Researcher: The target is a YbgC/FadM family acyl-CoA thioesterase: MYTYTHHRKVAYHETDKMGITHHANYVKFLEEARVGYLESIGLPFQLFESRGVTSPVVGIQIEYHHPSTFGDELLIAVVVTKYTGVRYEVAYEITQASDGAQVAVASSKHCFLAESKVVSLKKACPDLHETFSRRIAEA

The starting design is a 79-residue minibinder: SRELRREFRRVARELRSPEFERRLEEAVRRHPEQAEAIRDSADKAQAFALIAEQRGPRASESSLETVIRLYRELQRLMQ

Here is the predicted structure of the unmutated complex.
């Protein structure tokens, strides 16, 4: 399976009064990492949008194991674990770049919409479906 | 620890094996009402094992422990 690693630093405004990254901001970090993953396989969000397709989040799960703070560099490993053409699922691991400490593990579920209806990417955009299917399976 | 890394390597190798895939399919057939939960649990265990293997010696012990925990949970679901 293809694995992508997203790099980002914790910004000052992402921390709470105790200097710890607010737990809600990790959801935004997952989105950043997923966007980067899709770009790395040649499927940037703009390409889906040009075809009238969106891919909303249907669900997210996060487990928090170690805090992070302003200035920490986080590595976010991303793997697509399931893809049917109608839905896909993503697994994430967030670690500290400095020592590899596991900050969080997460997963998310997504569907594809066109005209506010769930669609099969295979039917709606066969070329994007082929690229998605092929690239997520690469080693 | 050496014991933790040894157990992780055993688990990761099993999660990749054709024998595991056969056992997974058999478990899904035995537990039709839990089939999605079993498959989702397997997908997560396999994904985190892959991530940890790619990090190699630099994978943290908590990353390895997460994989082993998910594998044990999966085995319980597959009974």
């Amino acid at each position: 399976m293809y694995t992508y690693t997203h790099h980002r630093k914790v910004a000052y405004h992402e921390t709470d009064k105790m200097g710890i990254t607010h737990h809600a901001n990790y959801v935004k970090f997952l989105e950043e990492a997923r966007v980067g993953y899709l770009e790395s396989i040649g499927l940037p969000f703009q390409l889906f949008e040009s075809r009238g397709v969106t891919s909303p989040v249907v669900g997210i799960q996060i487990e928090y194991h170690h805090p992070s703070t302003f200035g920490d560099e986080l590595l976010i490993a991303v793997v697509v674990t399931k893809y049917t053409g109608v839905r896909y699922e993503v697994a994430y691991e967030i670690t500290q770049a400095s020592d590899g400490a596991q900050v969080a593990v997460a997963s998310s579920k997504h569907c594809f919409l066109a005209e506010s209806k769930v669609v099969s990417l295979k039917k709606a955009c066969p070329d994007l479906h082929e690229t998605f299917s092929r690239r997520i399976a690469e080693a | 620890s050496r014991e933790l890394r040894r157990e992780f390597r055993r688990v990761a190798r099993e999660l990749r094996s054709p024998e595991f895939e056969r056992r997974l399919e058999e478990a899904v057939r035995r537990h039709p009402e839990q089939a999605e939960a079993i498959r989702d649990s397997a997908d997560k265990a396999q994904a985190f094992a892959l991530i940890a293997e790619q990090r190699g010696p630099r994978a943290s012990e908590s990353s390895l422990e997460t994989v082993i925990r998910l594998y044990r949970e999966l085995q319980r679901l597959m009974q």

How does it sit?

Modeller: Its third and fourth helices lie across the target's strands. Binder A47, F48 and I51 cover a patch around target A77, V79, Y92 and V105, with polar contacts surrounding them. Every structure and binding effect here comes from computation rather than experiment.

Researcher: Binder A47 rests against target V79. Does binding survive A47W intact?

Modeller: No, predicted binding falls sharply from the starting design, our incumbent. The mutant has no reliable placement, probably because tryptophan overfills alanine's space.

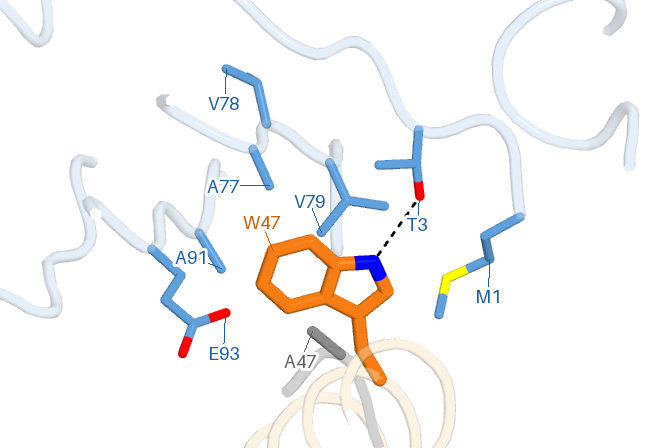
A47W near target A77, V79 and A91, with the old side chain gray, the new one orange and target residues blue. Throughout, dashed lines are the polar contacts of just the one model drawn; the discussion ignores those that don't recur across predictions.

Researcher: Binder S63 hydrogen-bonds to target E93. Tighter or looser binding after S63T?

Modeller: Looser, in the prediction. Threonine keeps the bond and adds packing against E93, so the contacts don't explain the loss.

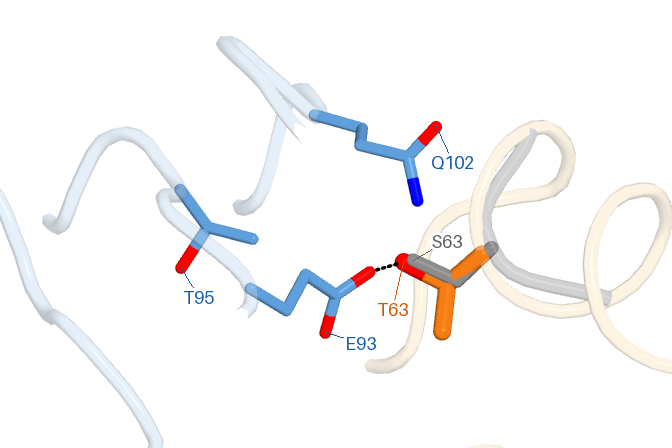
S63T with target E93, T95 and Q102.

Researcher: Binder R55 forms a salt bridge with target E93 and a hydrogen bond with T95, while binder S62 grazes target Q102. Is the mutant with R55G and S62A worse than the incumbent?

Modeller: Yes, it is predicted to be far worse, with no dependable pose. Glycine removes the charge and may loosen the helix, but the two mutations can't be separated here.

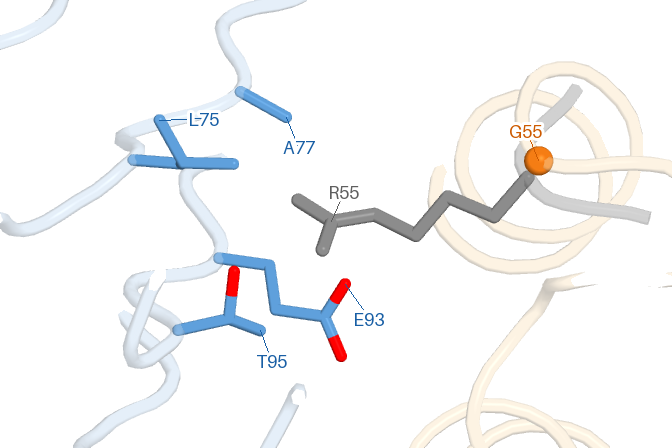
R55G with target A77, E93 and T95.

Researcher: Binder I51 lies against target A77 and V79. Does binding hold up after I51W?

Modeller: No, modelled binding weakens greatly and the placement becomes uncertain. The large indole may not fit this patch.

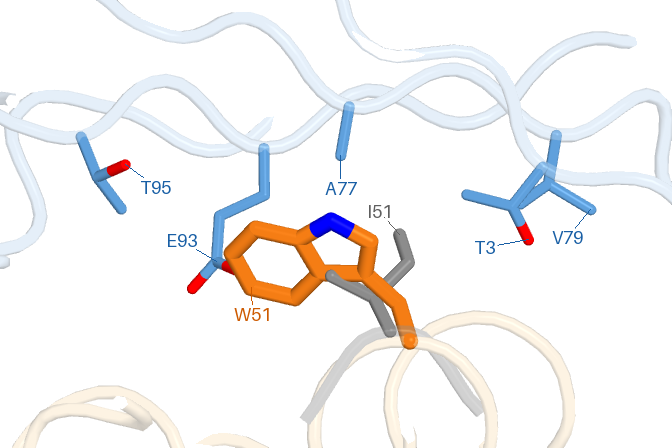
I51W laid onto the earlier design's pose, with target A77, V79 and E93.

Researcher: Binder R69 pairs with target E63. Tighter or looser after R69V?

Modeller: Looser, as computed. Valine makes no lasting target contact, which suggests that the salt bridge contributes.

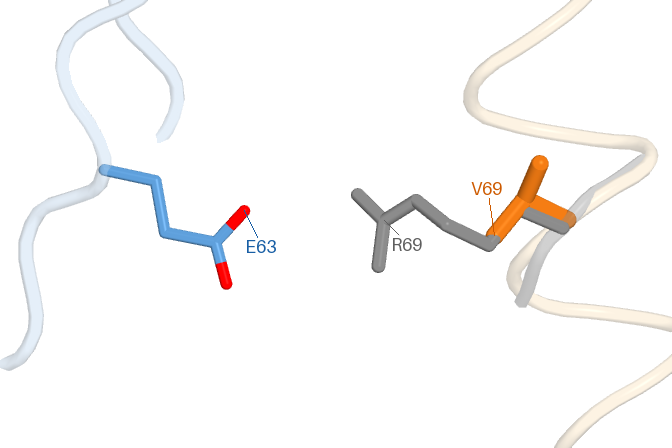
R69V with target E63.

Researcher: Binder Q54 touches and hydrogen-bonds to target T3, and binder S63 bonds to target E93. Is Q54E with S63T worse than the incumbent?

Modeller: Yes, it is expected to bind less well. E54 touches T3 without the hydrogen bond, T63 bonds and packs with E93, and binder L50 reaches target V79. S63T is unfavorable alone, so Q54E's share is unclear.

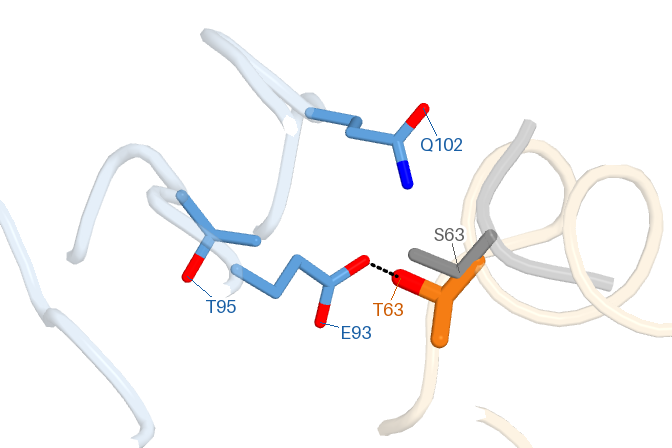
S63T with target E93, T95 and Q102.

Researcher: Binder D43 makes a salt bridge with target K82. Does binding survive D43R?

Modeller: Yes, predicted binding improves, and this becomes the incumbent. R43 lies against target T81, despite K82's like charge nearby. Binder E36 now pairs with K82, and binder S62 meets target Q102. Binder D40 loses its bridge to target K109, and binder K44 its bond to target Q61. The new packing and replacement bridge may outweigh those losses.

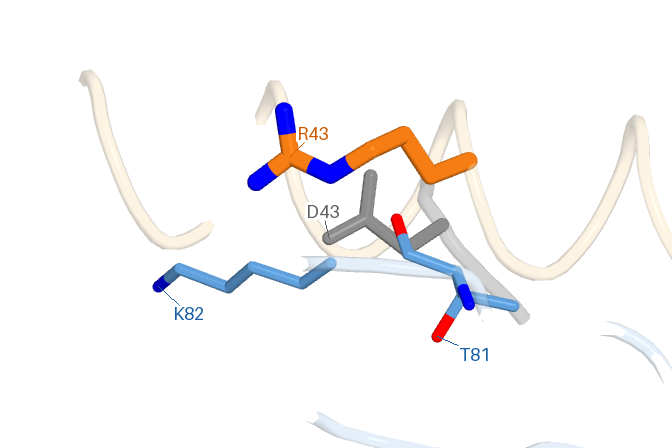
D43R with target T81 and K82.

Researcher: Binder R55 still pairs with target E93, and bonds and packs with T95. Tighter or looser after R55I?

Modeller: Much looser, by prediction. Isoleucine only brushes E93. Together with the glycine mutant, this suggests that the position needs arginine's reach and charge.

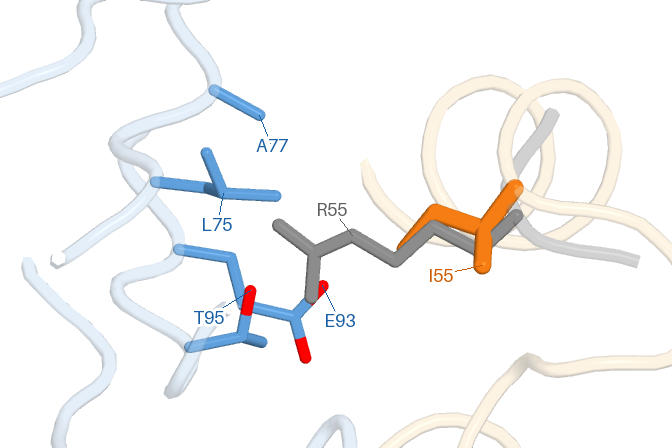
R55I with target A77, E93 and T95.

Researcher: In the incumbent, binder Q54 rests against target T3. Is the Q54F mutant a worse binder?

Modeller: Yes, far worse in the model, which finds no convincing pose. A bulky nonpolar ring may suit this polar spot poorly.

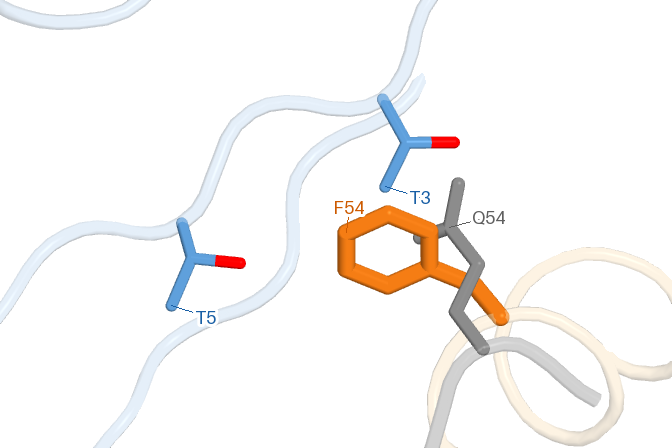
Q54F with target T3 and T5.

Researcher: Binder K44 now just skims target Q61. Does binding come through K44E intact?

Modeller: Yes, predicted binding is about the same, and the incumbent stays. Glutamate makes no persistent contact, and lysine apparently had little to lose.

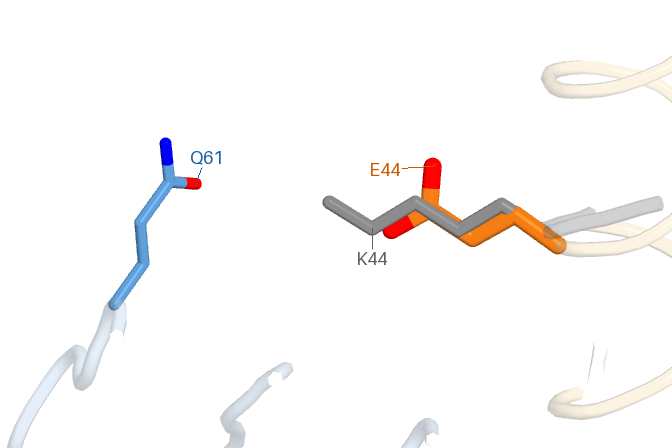
K44E with target Q61.

Researcher: Binder I51 touches target A77, V79 and E93. Tighter or looser after I51F?

Modeller: Tighter, as modelled, so I51F joins D43R in the incumbent. The ring keeps those contacts and extends to target V78, A91 and Y92. Binder L50 gains target T3, while binder A47 leaves V79. Phenylalanine seems to cover the patch more fully than isoleucine, without tryptophan's excess bulk.

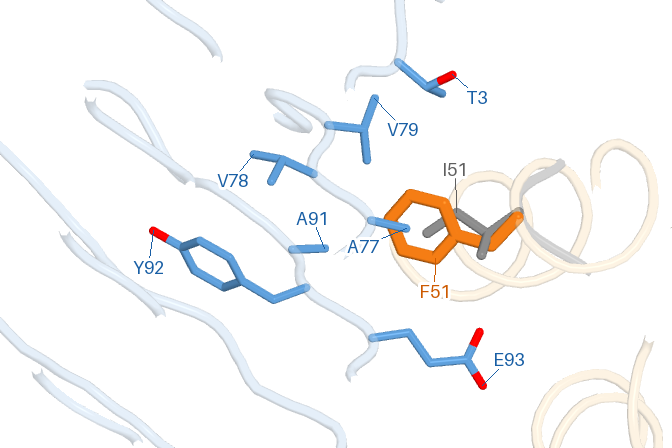
I51F with target A77, V78, V79, A91, Y92 and E93.

Researcher: Binder F48 contacts target Y92, E93 and V105, and binder Q54 touches and bonds to target T3. Is F48I with Q54R worse than the incumbent?

Modeller: No, it is predicted to be better, and both mutations carry forward. I48 keeps E93 and V105 but gives up Y92. R54 hydrogen-bonds to T3 and the backbone of target M1. Binder E36 switches from target K82 to K109, binder D40 regains K109, and binder R43 pairs with target E89. The helix may sit better, though this mutant alone can't apportion credit.

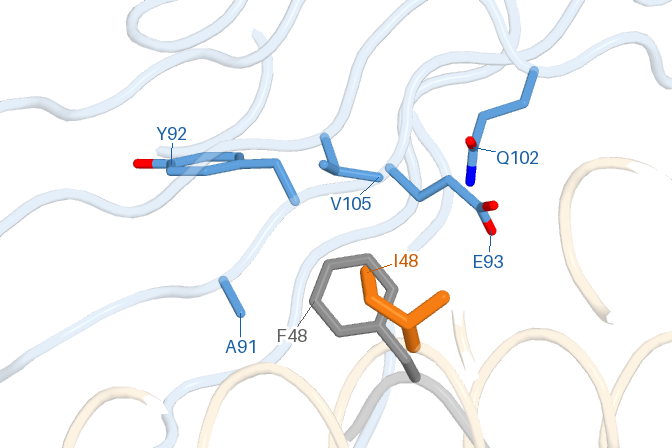
F48I with target Y92, E93 and V105.

Researcher: Binder R54 now bonds to target M1 and T3. Does binding survive R54M?

Modeller: No, computed binding drops steeply. Methionine touches T3 but makes neither hydrogen bond, so polar bonding appears to matter here.

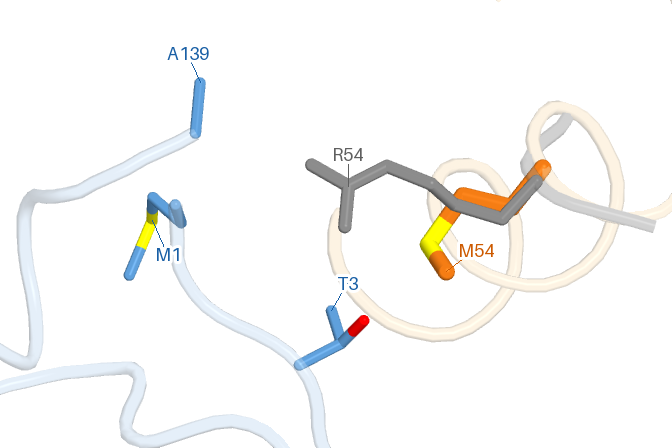
R54M with target M1, T3 and A139.

Researcher: Binder I48 sits against target E93 and V105, and binder R54 has those same bonds. Tighter or looser after I48K with R54I?

Modeller: Far looser in the prediction, with no trustworthy pose. Putting charge beside V105 or removing position 54's hydrogen bonds could each be responsible.

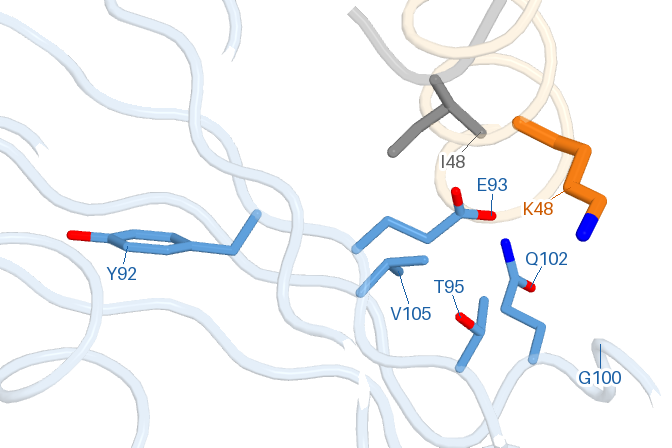
I48K with target Y92, E93 and V105.

Researcher: R54Q replaces the arginine bonded to target M1 and T3 with the original glutamine. Is that worse than the incumbent?

Modeller: No, it is predicted to be about equivalent, and R54 stays. Glutamine touches and bonds to T3, so the M1 bond looks dispensable. This also points to F48I as the main source of the earlier joint gain.

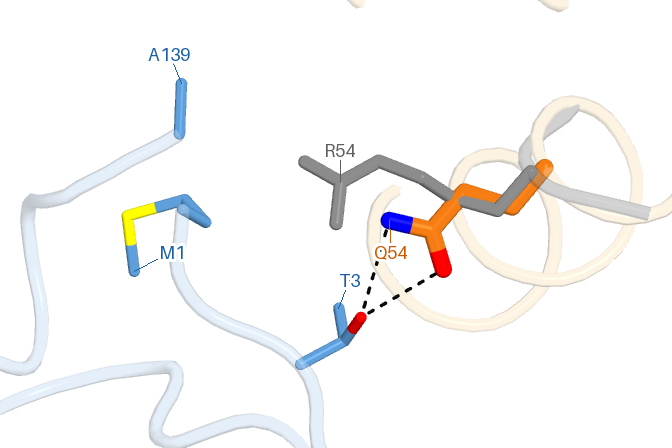
R54Q with target M1, T3 and A139.

Researcher: Binder F51 spans target T3, A77, V78, V79, A91, Y92 and E93. Does binding withstand F51E?

Modeller: No, expected binding is far weaker, and the pose is unresolved. Glutamate would probably bury a charge on a largely nonpolar patch, next to the acidic E93.

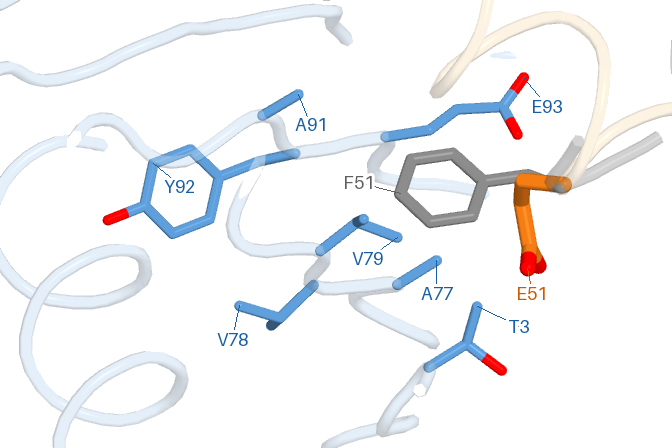
F51E with target A77, V79, A91, Y92 and E93.

Researcher: Which design is best overall?

Modeller: The one carrying D43R, F48I, I51F and Q54R: SRELRREFRRVARELRSPEFERRLEEAVRRHPEQAEAIRDSARKAQAIALFAERRGPRASESSLETVIRLYRELQRLMQ

Its predicted binding is far better than the start's, and its interface is modelled with confidence.

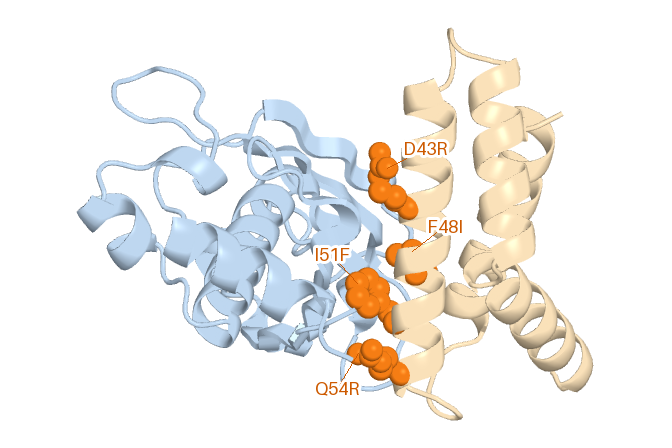
The final complex, with the target pale blue, the binder pale orange and side chains that differ from the start as orange spheres.

Researcher: What does this target want from a binder?

Modeller: The predictions favor a nonpolar center, with phenylalanine at binder 51 over target A77, V79 and A91, and isoleucine at 48 against target V105. Around it, they favor arginine at binder 43 by target T81 and E89, at 55 for E93 and at 69 for E63. Binder 54 does best with glutamine or arginine bonding to target T3, and serine beats threonine at binder 63. They disfavor tryptophan at 47 or 51, acid at 51, and nonpolar replacements at 54, 55 or 69.